# Nanobody substitutions against an ADP-ribosyltransferase

The target was an NAD(P)(+)–arginine ADP-ribosyltransferase from Acanthomorphata, possibly a single domain of it.

Target sequence: TTGLMTTDSQTNMELLHLHFIKTLTTSLPLDMATESIDDMYDGCRSNTASVIDLYGVFEWHFNRNFSFAWAFAERNAKKPAHKNLKDDHATVLYLYTKVKHIREEFNKAVKTGKHKYSTDAFKFHYFYFYLTDAIQVLHHTQTRCKTTYHRTWKKFKQNIVNTNMRFGAFTWTTSNKSSAGFNGNVSCFEIYTCLSADITYYSSINQRGQVLIPTYEVFKVTDVLTNDPWCSVVYKLQSTKVPRRYLNCKATEKIHKRCF

Starting nanobody, numbered sequentially like the target: QVQLVESGGRLVQTGGSLRLSCAASGDTSILKIAGWFRQAPGKEREFVAAINLSFGLTYYADSVAGRFTISRDNAKNTVALQMNSLKPEDTAIYYCAARRRYSKTFEMDYWGQGTQVTVSS

Structure prediction before any mutation:
Amino acid sequence: TTGLMTTDSQTNMELLHLHFIKTLTTSLPLDMATESIDDMYDGCRSNTASVIDLYGVFEWHFNRNFSFAWAFAERNAKKPAHKNLKDDHATVLYLYTKVKHIREEFNKAVKTGKHKYSTDAFKFHYFYFYLTDAIQVLHHTQTRCKTTYHRTWKKFKQNIVNTNMRFGAFTWTTSNKSSAGFNGNVSCFEIYTCLSADITYYSSINQRGQVLIPTYEVFKVTDVLTNDPWCSVVYKLQSTKVPRRYLNCKATEKIHKRCF
Amino acid sequence: QVQLVESGGRLVQTGGSLRLSCAASGDTSILKIAGWFRQAPGKEREFVAAINLSFGLTYYADSVAGRFTISRDNAKNTVALQMNSLKPEDTAIYYCAARRRYSKTFEMDYWGQGTQVTVSS
């Protein structure tokens, strides 16, 4: 045997191994997602709508895949059929539900975008505004809280009963518990949501009960169940009805009015 | 059927100022947004500034915010870019561009030929 494993070397190997095991077994957090974007446009919706095309000129110049996907969605989206819902609302809902790689890129940018939101590094203002506004327009016509379901293959922290959380991104869910399919059976969510919208009519997917939860909705974790017949771990969430909106109306900080 | 012609590019010293102009001709009533882009040697074209022609609202890239000012004169069908506190990294060909009111994409519909700006040390 070699003398390569001294007491100090053996201890270092054991500490590295323990750290590696802890990293692999560490559950993902379910917290307030403070690094994510949560602009609600409260008090600045009309102003933002009037200038969002300027963001579009900048952002779409740098993302041709997004530009092509938008054009495709515009051709295929249903015509608006709800009060105050516009063509771009219908287009963004179709795009979000149809084009997986754009949805994933977008949600990643939202989830980590707090410090990028007022800079050129965040290139999804047009998408984020219209998706948020679409939820708000549809929600206004629906207004009641509803129960919806979301399934994942991810493992999350479990000792969180009575704490608040946000998903940190737009969360696409179903009101039909039995038809959630095989999107996961590890961590599943029963969600009583009060700020979301049923997007079924405008979705590219022909399934009933599609509910989209906005970024700013805050939930209290009311229960965590193990060994449930539905999923390995079930999280029960109840909307606080009080949004987190740290970045409210910060998108328009880069837009300047004409001086006279 | 819109044509855009830039003018005003030249050699200037670091810290200097320069005003670019873009004259639009043809059916300019269809235009909604005008802007400036630039391309340095060996780099891709990048956004500089844009203006909404109806309301005069403006948007700037981070690299030029506070130093450059985009403006319009709808009566003369011109758009200008006032460039102050110029730096060597502002050296580029500057392109005027415009987008129609009813364009189906967010790409600019019309482009000028470009005007060279060179900022020396």
């Amino acid at each position: 045997t070699t003398g390569l494993m001294t007491t100090d070397s053996q201890t270092n190997m054991e500490l590295l191994h323990l750290h590696f095991i802890k990293t692999l077994t560490t559950s993902l957090p379910l917290d307030m997602a403070t690094e994510s974007i949560d602009d609600m446009y409260d008090g600045c919706r009309s102003n933002t709508a009037s200038v969002i095309d300027l963001y579009g000129v900048f952002e779409w110049h740098f993302n041709r895949n997004f530009s092509f996907a938008w054009a495709f969605a515009e051709r295929n989206a249903k015509k608006p059929a709800h009060k105050n819902l516009k063509d771009d609302h219908a287009t963004v809902l179709y795009l979000y539900t149809k084009v997986k790689h754009i949805r994933e890129e977008f949600n990643k940018a939202v989830k980590t975008g707090k410090h990028k939101y007022s800079t050129d590094a965040f290139k999804f203002h047009y998408f984020y505004f219209y998706l948020t506004d679409a939820i708000q327009v549809l929600h206004h016509t629906q207004t009641r809280c509803k129960t919806t379901y979301h399934r994942t293959w991810k493992k999350f922290k479990q000792n969180i009963v009575n704490t608040n959380m946000r998903f940190g991104a737009f969360t696409w869910t179903t009101s039909n518990k039995s038809s959630a399919g095989f999107n996961g059976n590890v961590s599943c969510f029963e969600i009583y949501t009060c700020l979301s919208a049923d997007i079924t009519y405008y979705s590219s997917i022909n399934q009933r009960g599609q509910v989209l939860i906005p970024t700013y909705e805050v939930f209290k974790v009311t229960d965590v169940l193990t060994n449930d017949p539905w999923c390995s771990v079930v999280y029960k969430l109840q909307s606080t009805k009080v949004p987190r909106r740290y970045l409210n109306c910060k998108a328009t900080e880069k837009i300047h009015k004409r001086c006279f | 059927q819109v044509q855009l012609v830039e003018s005003g590019g030249r050699l200037v010293q670091t810290g200097g100022s320069l005003r670019l102009s873009c004259a639009a001709s043809g059916d300019t009533s269809i235009l909604k947004i005008a802007g400036w882009f630039r391309q340095a040697p060996g780099k891709e074209r990048e956004f500089v500034a844009a203006i909404n022609l109806s309301f005069g609202l403006t948007y700037y890239a981070d690299s030029v915010a506070g130093r450059f000012t985009i403006s319009r004169d709808n009566a003369k069908n011109t758009v200008a870019l006032q460039m102050n506190s110029l730096k060597p990294e502002d050296t580029a060909i500057y392109y005027c561009a415009a987008r129609r009111r009813y364009s189906k994409t967010f790409e600019m519909d019309y482009w000028g030929q470009g005007t060279q700006v060179t900022v020396s040390s």

All structures and effects on binding described here were computed, not measured.

## Round 1: E107S

When E107S was modeled, the complex was about as stable as before. In the binder's CDR3, E107 had only grazed target R64 and S67, whereas serine rested against target W60. Binder F106 meanwhile traded target D53 for W70. The glutamate's charge appeared to contribute little, and the starting design remained the lead.

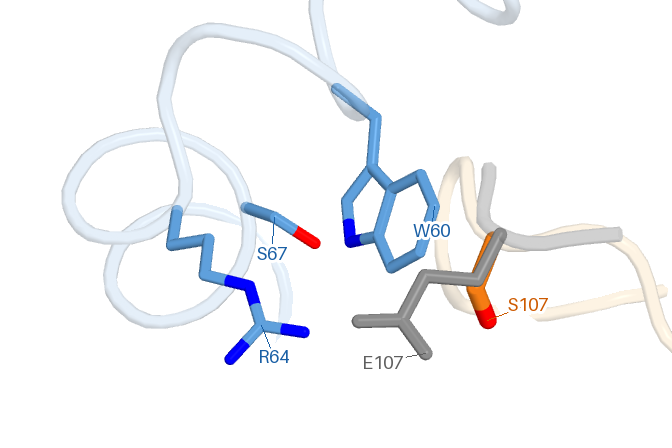
E107S near target W60, R64 and S67, with the old side chain gray, the new one orange and target residues blue. Dashes in these pictures mark polar contacts in a single prediction; the discussion ignores those that don't recur across predictions.

## Round 2: Y59L

With Y59L, binding was predicted to be better. The CDR2 tyrosine had lain against helical L54, Y55 and F58 of the target and its loop residues K254 and I255. Leucine kept all of these except F58. A smaller, flexible hydrocarbon may have fitted between helix and loop more comfortably than a rigid ring. This variant became the current lead.

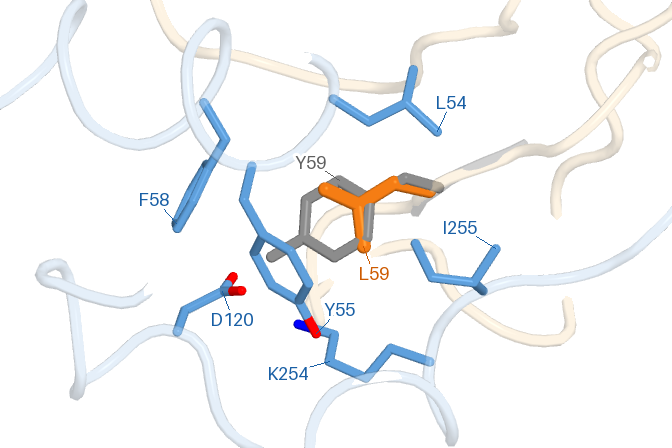
Y59L among target L54, Y55, F58, D120, K254 and I255.

## Round 3: E107G

Against the current lead, E107G likely tied on binding. A glancing contact with target R64 gave way to an equally faint one with W60. As with serine, this suggested that the glutamate side chain was dispensable. The substitution was not kept.

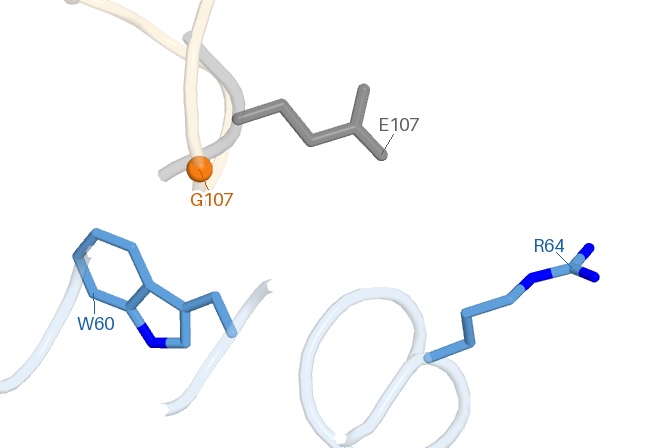
E107G beside target W60 and R64.

## Round 4: T58I+L59N

On this prediction, T58I+L59N would make binding much weaker. Binder T58 had hydrogen-bonded to the backbone of target H256 through both its main chain and its side chain, while L59 packed between helix and loop. The variant could not be placed reliably, so its contacts were unknown. Losing the hydroxyl or putting a polar amide against target L54 and I255 could each have hurt. The pair was dropped.

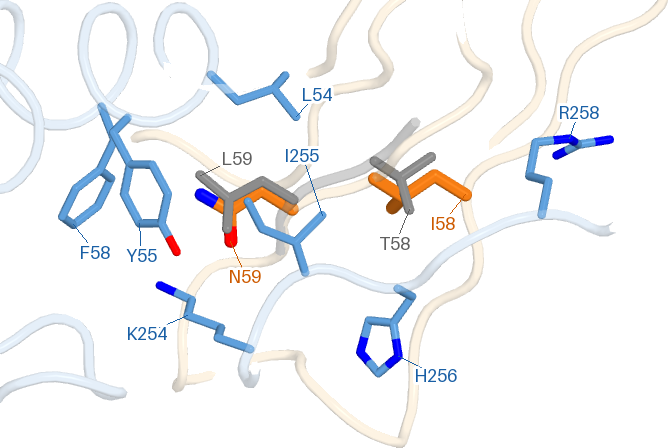
T58I+L59N with target L54, Y55, F58, K254, I255, H256 and R258.

## Round 5: F55E+L57I

Modeling F55E+L57I left the stability of the complex essentially unchanged. Binder F55 had no consistent partner, and glutamate there only brushed target S50. Isoleucine at binder position 57 kept leucine's contacts with target V51 and K257 and added L54 and I255, but binder G56 lost its backbone hydrogen bond to target R258. Gains and losses may have canceled, and the lead stayed as it was.

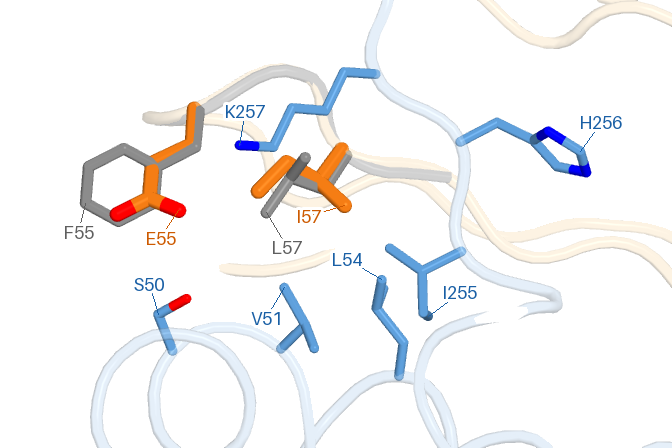
F55E+L57I near target S50, V51, L54, I255, H256 and K257.

## Round 6: I51P

With I51P, binding was likely to be far poorer. Binder I51 had hardly reached target L54, yet the proline variant had no dependable binding geometry. So slight a contact could not explain this. More probably, proline, which lacks a backbone NH and restricts the chain, disturbed the strand leading into CDR2. It was not retained.

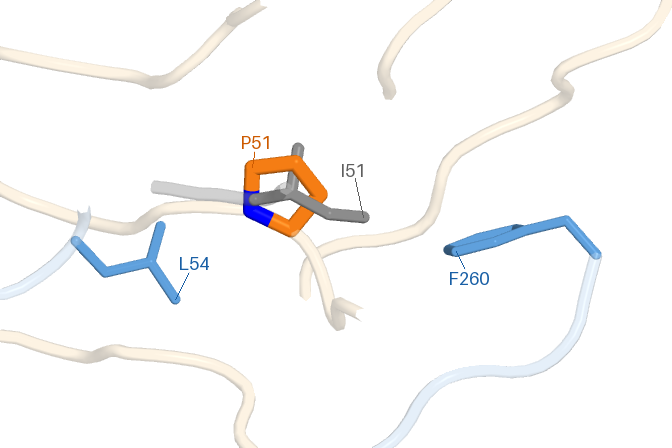
I51P near target L54 and F260, with the variant superposed on the earlier design's pose.

## Round 7: T58P+L59Y

Compared with the current lead, T58P+L59Y likely lost heavily on binding. No trustworthy complex emerged to compare with binder T58's bonds to target H256 or L59's packing. Tyrosine 59 had been accommodated in the starting design, which cast suspicion on the proline, a residue unable to donate hydrogen bonds to the target loop. Neither substitution was carried forward.

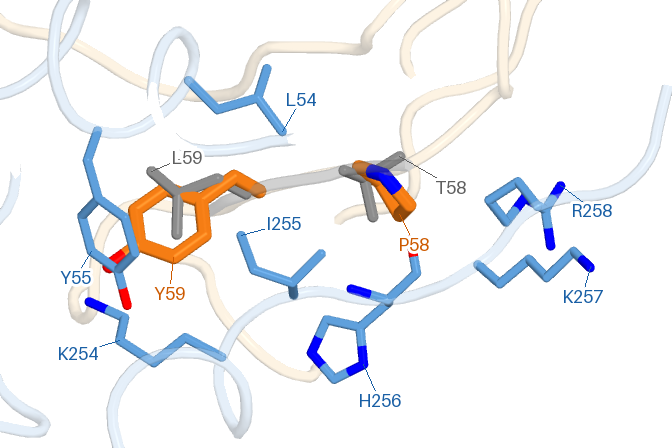
T58P+L59Y superposed on the earlier design's pose, with target L54, Y55 and K254 through R258.

## Round 8: I33Y

I33Y was predicted to weaken binding. In CDR1, isoleucine had sat against D53, L54 and V57 of the target helix. Tyrosine gained a hydrogen bond to D53 and still touched L54, but lost V57. The polar bond apparently did not repay the loss of compact hydrophobic packing, and I33 stayed.

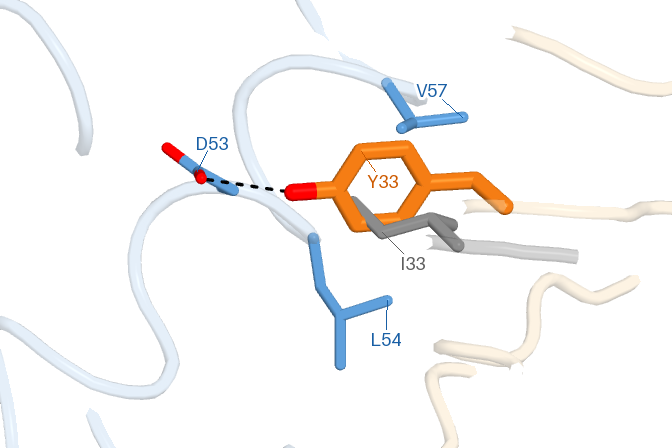
I33Y against target D53, L54 and V57.

## Round 9: G56A

When G56A was modeled, the complex was neither clearly stabilized nor destabilized. Alanine preserved glycine's main-chain hydrogen bond to target R258, and its methyl group found no new partner. This CDR2 position evidently tolerated a small side chain, but the lead was unchanged.

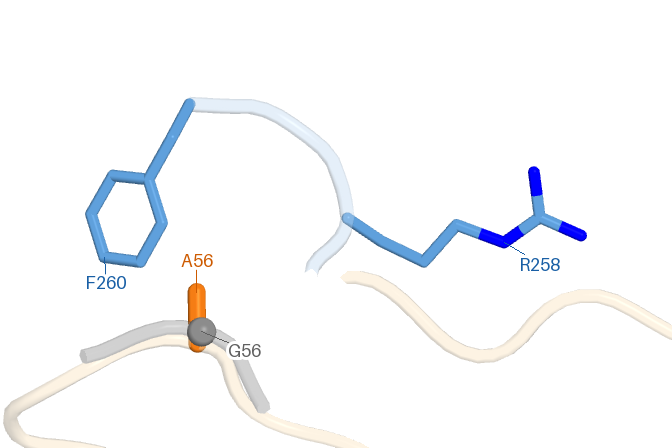
G56A beside target R258 and F260.

## Round 10: T58S+E107G

With T58S+E107G, binding was expected to improve. Serine kept the main-chain pairing with target H256 but lost threonine's side-chain bond, and glycine again exchanged a faint contact with target R64 for one with W60. Elsewhere, binder F37 reached target V57, and binder G56 lost its bond to target R258.

These contacts did not readily explain the gain. E107G alone had tied on the same lead, which pointed to T58S or to the combination, although serine was never tried by itself. Both entered the current lead.

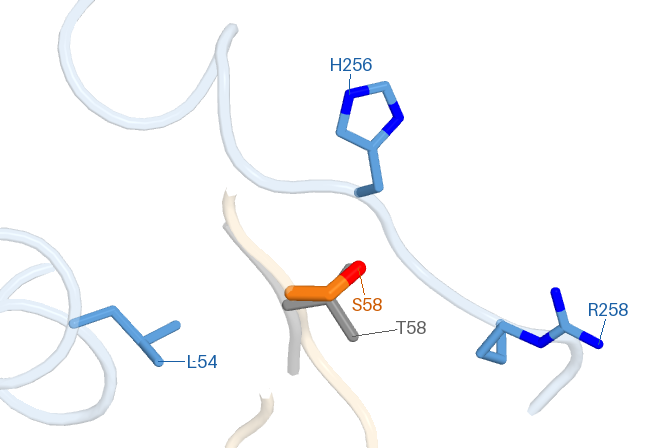
T58S with target L54, H256 and R258.

## Round 11: F106Y

Against the current lead, F106Y likely lost on binding by a wide margin. The CDR3 phenylalanine had nestled against target W60, S67, W70 and Y126, whereas tyrosine retained only W60. The added hydroxyl may have been too bulky or too polar for this largely aromatic site, displacing the ring. F106 was kept.

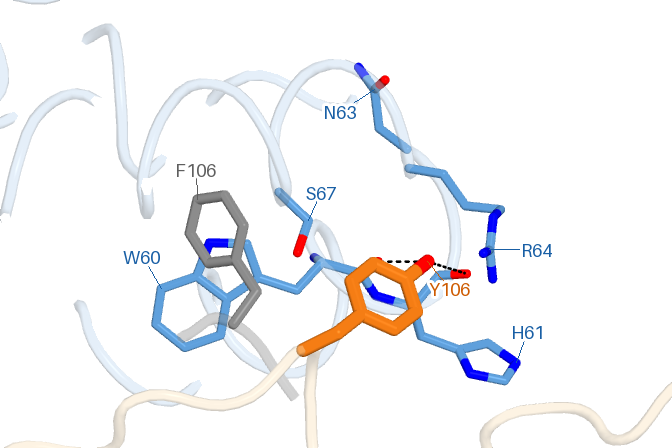
F106Y with target W60, H61, N63, R64 and S67, the old binder superposed on the new pose.

## Round 12: L57E

On this prediction, L57E would make binding stronger. Glutamate kept leucine's packing on target V51 and I255 but lost K257. Binder R99 gained target W60, while binder F37 and F47 both left target V57. A negative charge might suit the neighboring loop, with its K254, K257 and R258, but the glutamate formed no salt bridge, so that explanation remained tentative. L57E joined the current lead.

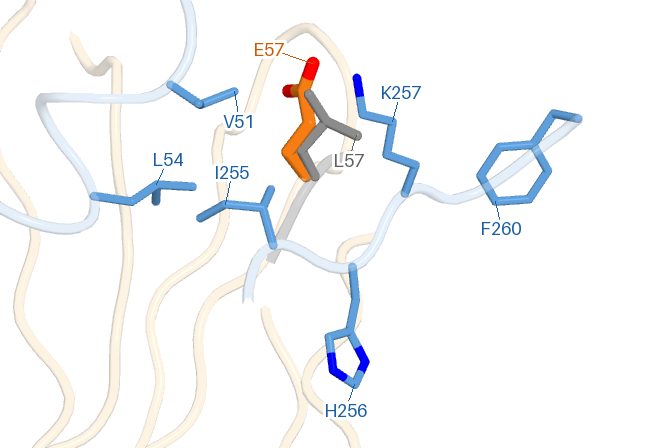
L57E near target V51, L54, I255, H256, K257 and F260.

## Round 13: L59Y

When L59Y was modeled on its own, the complex was strongly destabilized. Tyrosine kept leucine's partners, regained target F58 and added a hydrogen bond to target D120. The richer contacts thus gave no account of the outcome, though it agreed with round 2, and the ring may have crowded the site. Leucine stayed.

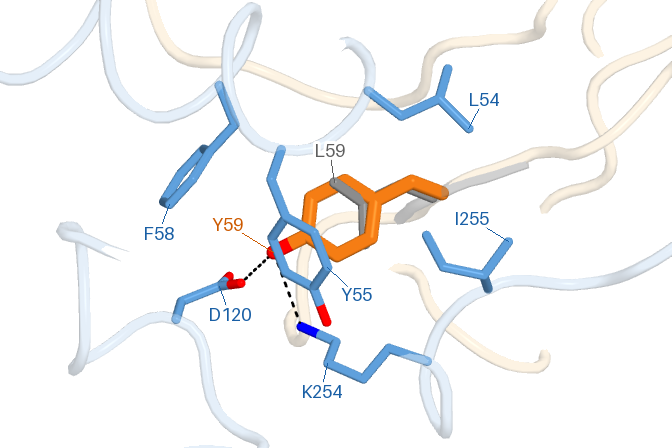
L59Y among target L54, Y55, F58, D120, K254 and I255.

## Round 14: L59I

With L59I, binding was likely to be poorer. Isoleucine touched the same target residues as leucine: L54, Y55, K254 and I255. Binder F47 gained target F62, and binder Y60 gained a backbone hydrogen bond to target K254, but binder R72 came close to the like-charged target R258. That repulsion, or branching nearer the backbone, may have been the cost. The lead was unchanged.

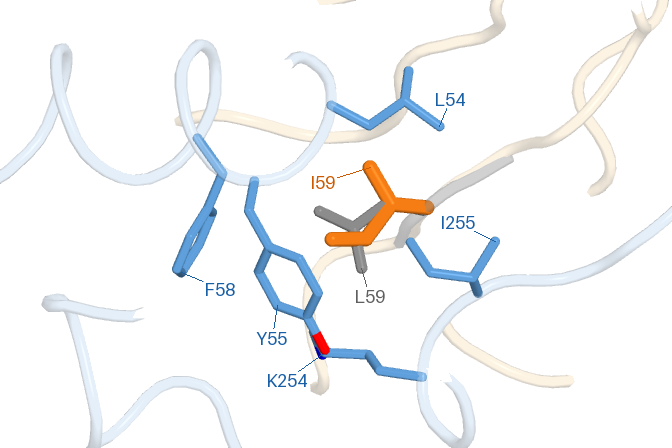
L59I among target L54, Y55, F58, K254 and I255.

## Round 15: E57I+F106G

Relative to the current lead, E57I+F106G likely lost badly on binding. Binder E57 had contacted target V51 and I255, and binder F106 target W60 and S67, but the variant's position on the target was uncertain. Isoleucine 57 had been tolerated in round 5, making removal of the aromatic ring the likelier cause, though this was not isolated. The pair was dropped.

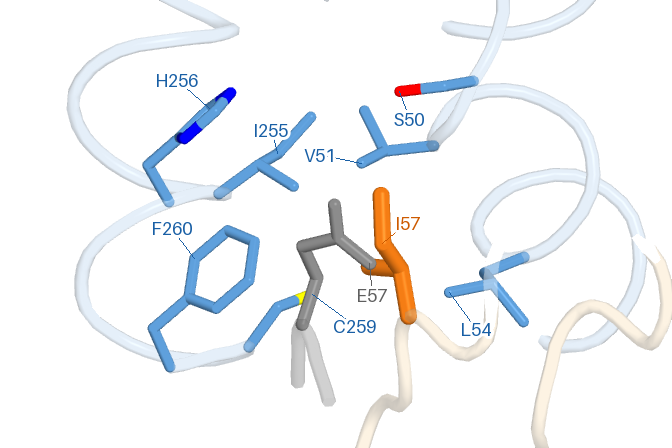
E57I near target S50, V51, L54, I255, H256, C259 and F260.

## What this target wants from a binder

The best design came from round 12 and carried L57E+T58S+Y59L+E107G. It had a confidently modeled interface and was predicted to bind far better than the start.

Final sequence: QVQLVESGGRLVQTGGSLRLSCAASGDTSILKIAGWFRQAPGKEREFVAAINLSFGESLYADSVAGRFTISRDNAKNTVALQMNSLKPEDTAIYYCAARRRYSKTFGMDYWGQGTQVTVSS

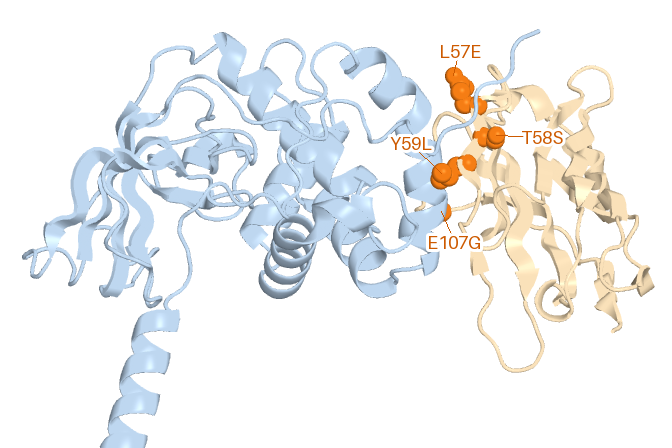
The final complex, with the target pale blue, the binder pale orange and side chains that differ from the start as orange spheres.

The predictions favored a CDR2 that bridged the target's helix and its basic loop. That meant leucine at binder position 59 against target L54, Y55 and I255, and a backbone at position 58 able to pair with target H256, with serine in the best combination. At binder position 57, glutamate was preferred to leucine. Outside CDR2, they favored compact, hydrophobic I33 on the target helix and phenylalanine at 106 against target W60, while position 107 needed no large side chain.

Other modeled contacts were never tested by substitution. Binder K32 formed a salt bridge with target D53, and binder D62 one with target K254. Binder F37 and R45 met target H61, F47 met target F58, and M108 met target V57.

The predictions argued against tyrosine at binder positions 33, 59 and 106, isoleucine at 59 and proline at 51. Pairs containing T58I, T58P, L59N or F106G also fared poorly, although individual blame was uncertain. Side-chain fit appeared to matter more than added hydrogen bonds.